Side-chain edits in a minibinder against a CinA domain protein

Target, a CinA domain protein from Desulfovibrionales (possibly one domain of the full protein): MIKNIVPSIGNILVEKGWTMGTAESCTGGLVAATLTDFSGSSAWFSGAVIAYSNEIKMSLLQVPESVIIEHGAVSEPTVRAMAQGVCKTLNVNAGISISGIAGPSGGTRDKPVGTVWMGWHVNGKTSAEKYIFSGDRMNVKQQSLQTVLEKLLEILKRS

Starting minibinder, 89 residues: MNMQDPRVGFMLRRNPNAPAEVRALIEQGDYKAAAKKAVALLRLAQSERAEEFATRAKDAKTRAEISAVAREALRELLGHVEAYRRRNR

The predicted pose of the binder on its target:
């Protein structure tokens, strides 16, 4: 549950002397808002980039234009670059990224509505994963929030 | 999309000859290159149909199929550019 996951993330970050940030597209800042709902989060949460346009992905997160052109915004290379870029831009040790198709429109056969790519860049190591979530736009965003934080906690425990 | 003017502007500033380049590739019969270029430009403009055309280009198995994708993608791109130019002349 989010109420247990967030404090656990914060405790590990403080213990390691690390900070984190988020690079959010389809979630629109929902992850950052959720993290800041917990008192004391300013000790370990530094900020977010809401990269809702390709221009912002390129300019603030240093996503290469070639990645957007060749793979699109909802793709493994894009979220890997976003996670790496947010860590660099915010000077944080842990970054998450989310880019997806929350709907109701915008899906294709290869990237149906509910497709969400996520990235994690933690202490110099990058990973990425694709999910296909069910439900409407808010359901996709809420599942993205839960999943990206669950996976971040798993990664932090191994780090 | 009607709400895409700033995004079309961004794409055109980086690619000022965009529609002509795609049209030239179609005229040369290089439909794969034309479709690829049109998809790239539609992605930069954040057209909702960019990924539709990307998927159709990937799936095309005949010259006729890829030609249709290229021409339809160019039509979409021109629609965006012409609307943008009307509002920003």
């Amino acid at each position: 549950m989010i109420k247990n996951i967030v404090p656990s993330i914060g405790n590990i970050l403080v213990e390691k002397g690390w900070t984190m940030g988020t690079a959010e597209s389809c979630t629109g800042g929902l992850v950052a808002a959720t993290l800041t709902d917990f008192s004391g989060s300013s000790a370990w949460f530094s900020g977010a980039v809401i990269a809702y346009s390709n221009e912002i992905k390129m300019s603030l997160l240093q996503v290469p234009e070639s990645v957007i052109i060749e793979h699109g915004a909802v793709s493994e290379p894009t979220v890997r670059a976003m996670a790496q870029g947010v860590c660099k831009t915010l000077n944080v040790n842990a970054g998450i990224s989310i880019s997806g198709i929350a709907g109701p429109s915008g899906g294709t056969r290869d990237k149906p509505v509910g497709t969400v790519w996520m990235g994690w860049h933690v202490n110099g190591k990058t990973s990425a994963e694709k999910y296909i979530f069910s439900g409407d736009r808010m359901n996709v965003k809420q599942q993205s929030l839960q999943t990206v934080l669950e996976k971040l906690l798993e990664i932090l425990k191994r780090s | 999309m009607n709400m895409q003017d700033p995004r079309v502007g961004f794409m055109l500033r980086r690619n000022p000859n965009a529609p002509a380049e795609v049209r030239a590739l179609i005229e040369q019969g290089d439909y794969k290159a034309a479709a690829k270029k049109a998809v790239a430009l539609l992605r930069l403009a954040q057209s909702e149909r960019a990924e539709e055309f990307a998927t159709r280009a990937k799936d095309a198995k005949t010259r006729a199929e890829i030609s249709a994708v290229a021409r339809e993608a160019l039509r979409e791109l021109l629609g965006h550019v012409e609307a943008y130019r009307r509002r920003n002349r």

The site on the target has a helical part, where the nonpolar Met58, Ile68 and Ile69 lie among Asn54, Glu55, Glu65, Glu70 and His71. Loops add Ser53, Gly72 and a polar stretch of Thr108, Arg109, Asp110 and Lys111. The binder meets the helical part with helices 1 and 3 and the loop after helix 3, while helix 4 faces the polar stretch. All structures and outcomes here are computed predictions, not laboratory measurements. Each variant is built on the current lead, initially the starting design, and compared with it.

1. R14K replaces an arginine in binder helix 1 that forms a salt bridge with target Glu65. The variant is about as likely to bind as the start, by the model, and is not kept. Lys14 preserves the salt bridge and rests against Glu65, which suggests that either positive side chain can serve.

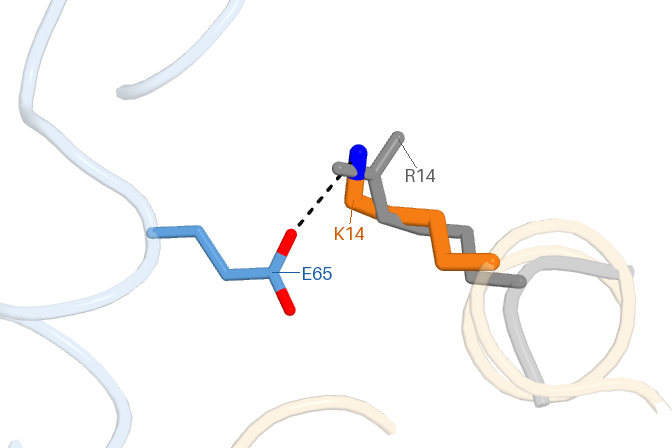
R14K beside target Glu65, with the old side chain in gray, the new one in orange and the target in blue. These views use one predicted model apiece and draw its polar contacts as dashes; the description keeps to bonds found in a majority of the models.

2. E51F puts an aromatic ring in binder helix 4, where Glu51 pairs with target Lys111. The edit is computed to be strongly unfavorable and is dropped. The binder can no longer be placed reliably, so the new contacts are unknown. A plausible cause is that phenylalanine brings nonpolar bulk to the lysine and nothing to balance its charge.

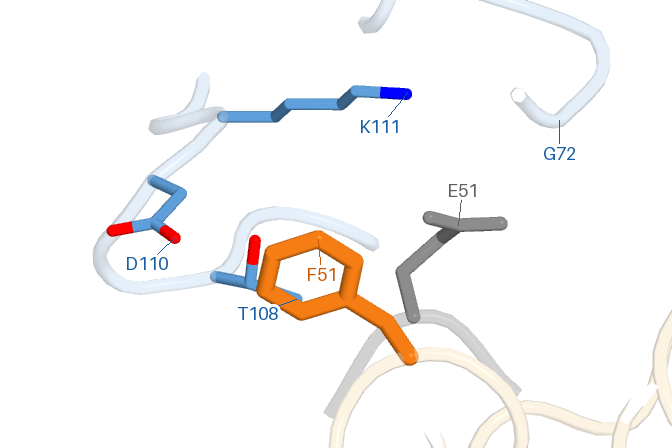
E51F with target Gly72, Thr108, Asp110 and Lys111.

3. N15H changes a binder loop residue just after helix 1 that has no consistent contact with the target. This variant is expected to be a stronger binder and becomes the current lead. His15 forms a hydrogen bond with target Glu65, probably because the ring carries a donor slightly farther out than asparagine can.

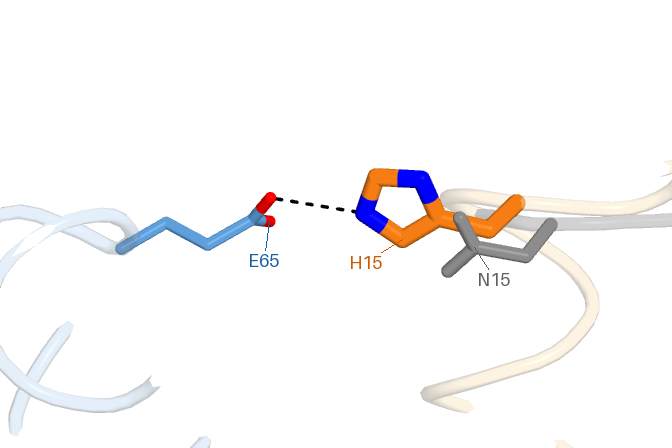
N15H beside target Glu65.

4. R43S shortens Arg43 in binder helix 3. The arginine lies against target Ile69, His71 and Gly72 and hydrogen-bonds to the backbone of Ile69 and Glu70, while its own backbone bonds to target Asn54. It also sits near the like charge of target Lys111. By the model, the variant is far less likely to bind, and the current lead stands. Ser43 keeps the Asn54 bond and finds the backbone of target Ile68, and binder Leu44 and Glu51 settle against target Met58 and Lys111, respectively. These gains apparently cannot replace the packing and hydrogen bonds of the long side chain.

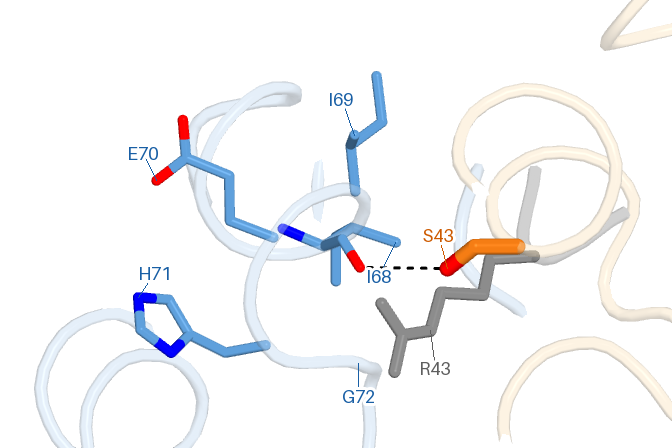
R43S with target Ile68 through Gly72.

5. Q46K alters the binder loop after helix 3, where Gln46 touches target Ser53 and Asn54 and hydrogen-bonds to the Asn54 backbone. A much weaker binder is expected, so the edit is discarded. No dependable bound arrangement emerges. One possible reason is that the position needs a hydrogen-bond acceptor, which the lysine side chain lacks.

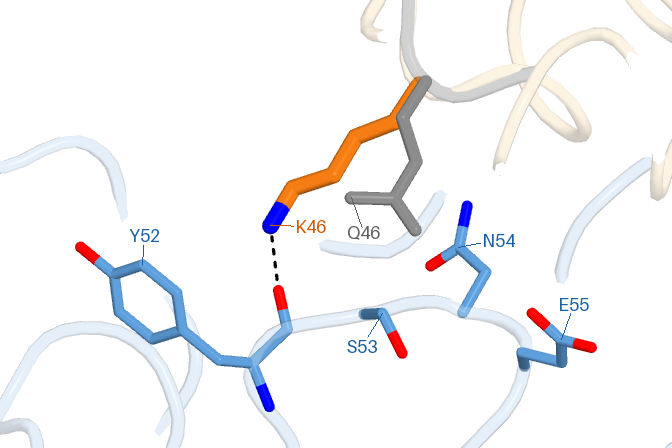
Q46K with target Tyr52, Ser53, Asn54 and Glu55.

6. R43K keeps the charge of binder Arg43 but changes the group that bonds to the backbone of target Ile69 and Glu70. The swap is computed to be highly unfavorable, and arginine stays. The model gives no trustworthy placement to inspect. Taken with the serine variant, this suggests that charge is not enough and that the flat, donor-rich guanidinium group matters.

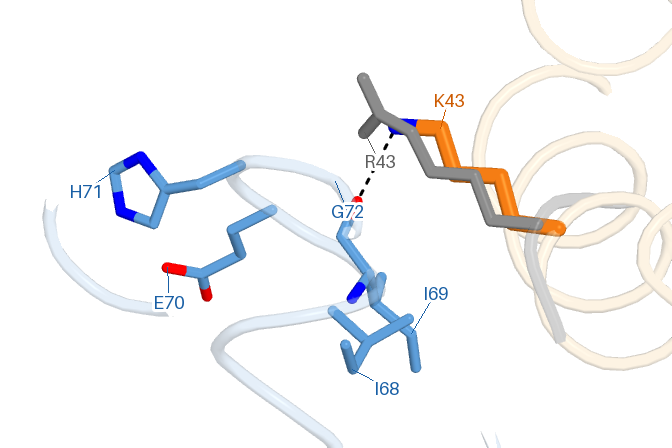
R43K with target Ile68 through Gly72.

7. A40G removes a methyl group in binder helix 3 that rests on target Ile69. The model rates the variant more likely to bind, and it becomes the current lead. Gly40 only grazes Ile69, and binder Arg43 also loses its packing there. However, binder Arg14 now lies against target Met58 and Glu65, and binder Leu44 reaches target Ile68. Glycine usually costs helix stability, but here the freed space may let the surrounding side chains seat better.

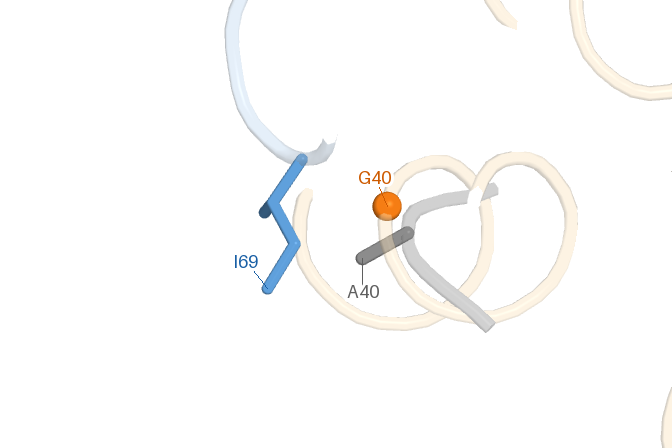
A40G beside target Ile69.

8. F10K+L44Q makes two nonpolar binder residues polar. Phe10 in helix 1 lies on target Glu55 and Met58, and Leu44 in helix 3 on target Glu65, Ile68 and Ile69. The variant is expected to be a far weaker binder and is set aside. Its position on the target is too uncertain to assign contacts. Lost hydrophobic packing is a reasonable guess, though this variant cannot divide the blame between its edits.

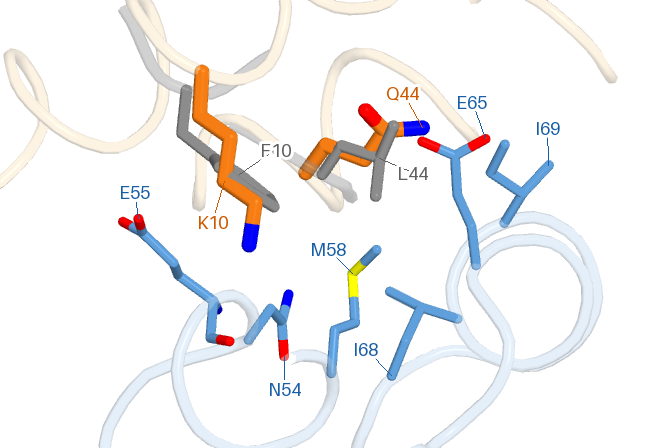
F10K+L44Q laid onto the earlier design's pose, with target Asn54, Glu55, Met58, Glu65, Ile68 and Ile69.

9. F10K alone replaces the binder ring that covers target Glu55 and Met58. It is computed to be strongly unfavorable and is not kept. Lys10 touches Glu55 and forms a salt bridge with it, but does not pack against Met58. Binder Leu44 picks up that methionine, while binder Arg14 loses its packing with target Glu65. An added charge pair seems a poor trade for the ring's contact with methionine, and this edit could by itself account for the previous result.

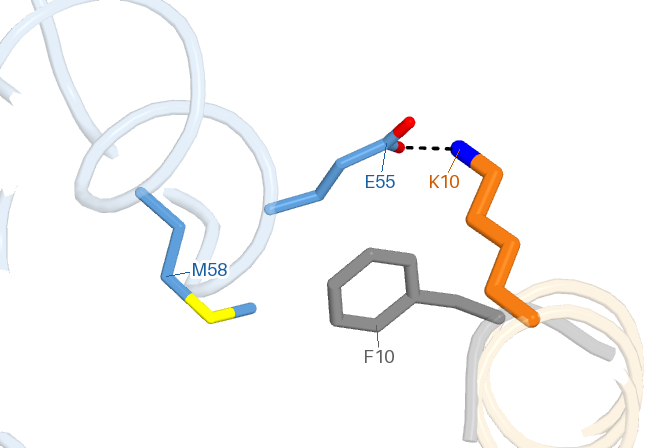
F10K with target Glu55 and Met58.

10. R7M removes a positive charge from binder helix 1, where Arg7 just brushes target Ser53. The edit is computed to be roughly neutral, leaving the current lead in place. Met7 finds no lasting contact, and binder His15 stops packing against target Glu65. Neither side chain at position 7 appears to contribute much.

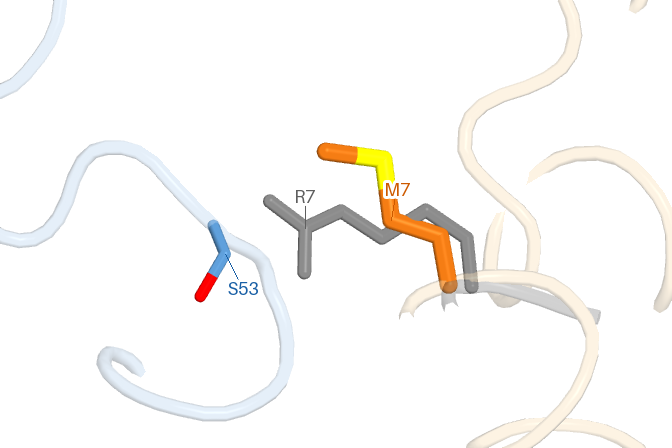
R7M beside target Ser53.

11. F10V puts a small, branched hydrophobic residue where binder Phe10 meets target Glu55 and Met58. Binding is much less likely, by the model, so phenylalanine remains. Val10 touches Glu55 but not Met58, implying that a nonpolar side chain here also needs enough reach.

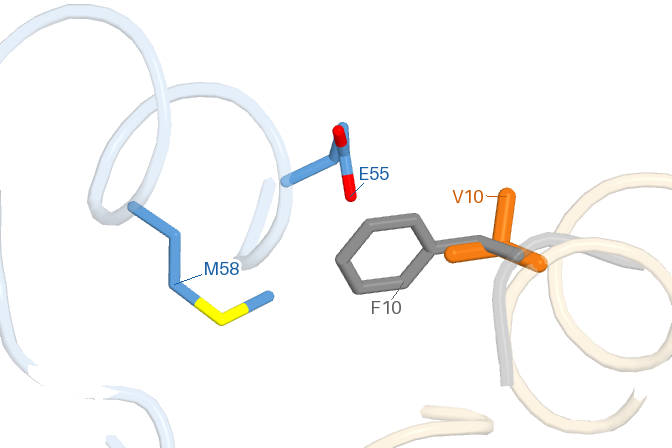
F10V with target Glu55 and Met58.

12. P6R replaces a proline early in binder helix 1 that makes no regular contact with the target. The edit is computed to be favorable and joins the current lead. Arg6 makes only glancing contact with target Glu55, too little to explain the gain clearly. Attraction between their opposite charges may contribute.

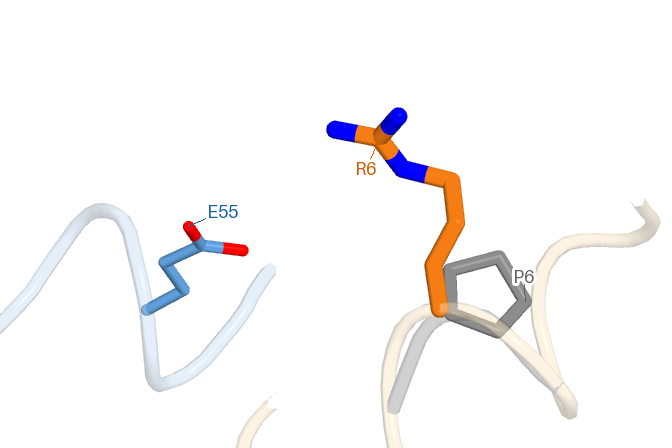
P6R beside target Glu55.

13. L44V trims Leu44 in binder helix 3, which in the current lead rests against target Glu65. The variant is expected to bind about equally well and is not carried forward. Val44 touches target Glu65 and Ile69, and binder Gln46 gains a hydrogen bond to the backbone of target Tyr52. Meanwhile, binder Arg14 leaves target Met58, and binder Thr55 loses a hydrogen bond to target Asp110. The gains and losses may simply cancel.

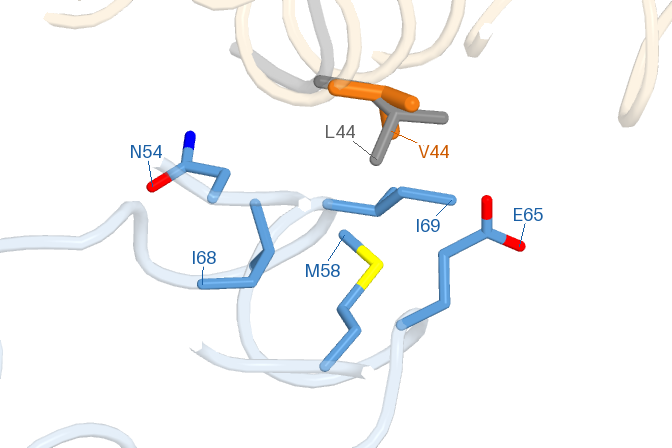
L44V with target Asn54, Met58, Glu65, Ile68 and Ile69.

14. R7H+Q46D changes binder Arg7, now without a stable target contact, and binder Gln46, which lies against target Ser53 and Asn54 and bonds to the Asn54 backbone. A stronger binder is expected, and both edits enter the current lead. Asp46 retains those contacts and adds a hydrogen bond to the Asn54 side chain, while His7 only skims Ser53. Binder Thr55 moves its hydrogen bond from target Asp110 to Thr108, and binder Arg14 loses packing with target Glu65. Aspartate fits the idea that position 46 needs an acceptor, but neither edit is tested alone, so the credit belongs to the pair.

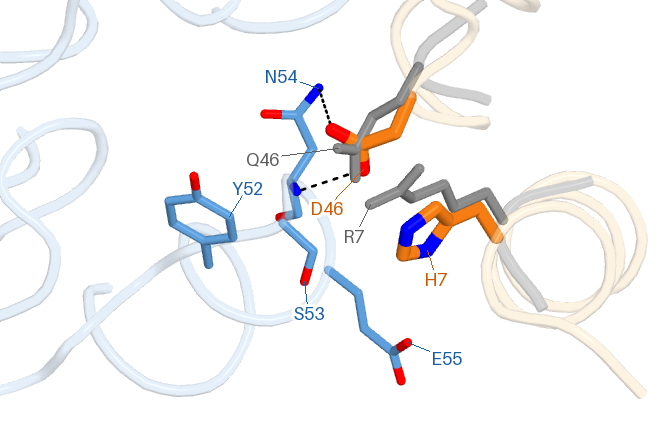
R7H+Q46D with target Tyr52, Ser53, Asn54 and Glu55.

15. F10R places a long, positive side chain where binder Phe10 contacts target Glu55 and Met58. The model finds this variant far less likely to bind, and the current lead is unchanged. Arg10 touches only Glu55. Binder Arg14 shifts its packing from target Met58 to Glu65, and binder Leu44 and Thr55 gain contact with target Met58 and Thr108, respectively. As with lysine and valine, the likely cost is that position 10 no longer covers the methionine.

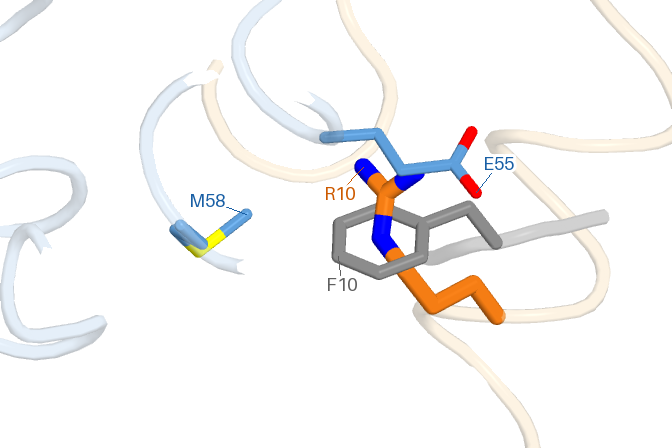
F10R with target Glu55 and Met58.

The best design overall carries P6R+R7H+N15H+A40G+Q46D. It is expected to be a far stronger binder than the start, and its interface is predicted with confidence. In the final complex, binder Arg6 forms a salt bridge with target Glu55.

Final sequence: MNMQDRHVGFMLRRHPNAPAEVRALIEQGDYKAAAKKAVGLLRLADSERAEEFATRAKDAKTRAEISAVAREALRELLGHVEAYRRRNR

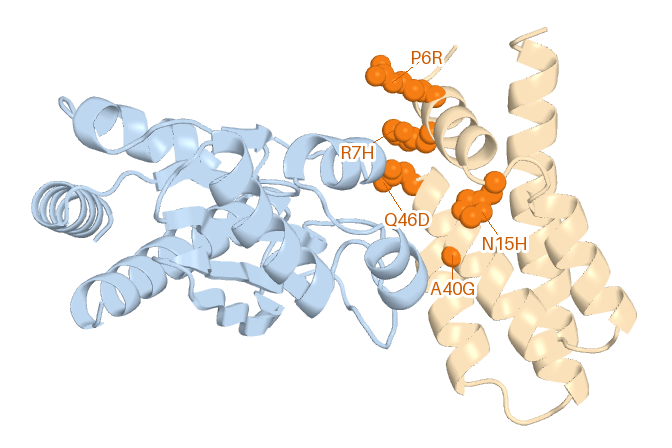
The whole final complex, with the target in pale blue, the binder in pale orange and the side chains that differ from the start as orange spheres.

The predictions favor a binder whose interface rests on positions 10, 43, 46 and 51. Position 10 does best with phenylalanine over target Met58 and Glu55, and position 43 with arginine bonded to the backbone of target Ile69 and Glu70. Position 46 suits a hydrogen-bond acceptor such as aspartate or glutamine facing target Asn54. Position 51 favors glutamate opposite target Lys111, alongside the unedited salt bridges from binder Lys58 and Asp59 to target Asp110 and Arg109.

Around these anchors, the model prefers partners for the target's acidic residues: binder Arg6 near Glu55, and binder His15 plus arginine or lysine at position 14 near Glu65. It favors glycine over alanine at binder position 40, accepts leucine or valine at 44, and tolerates several residues at 7. The predictions argue against trading Phe10 for a small or positive side chain, putting lysine at 46 or phenylalanine at 51, and replacing Arg43, even with a residue of the same charge.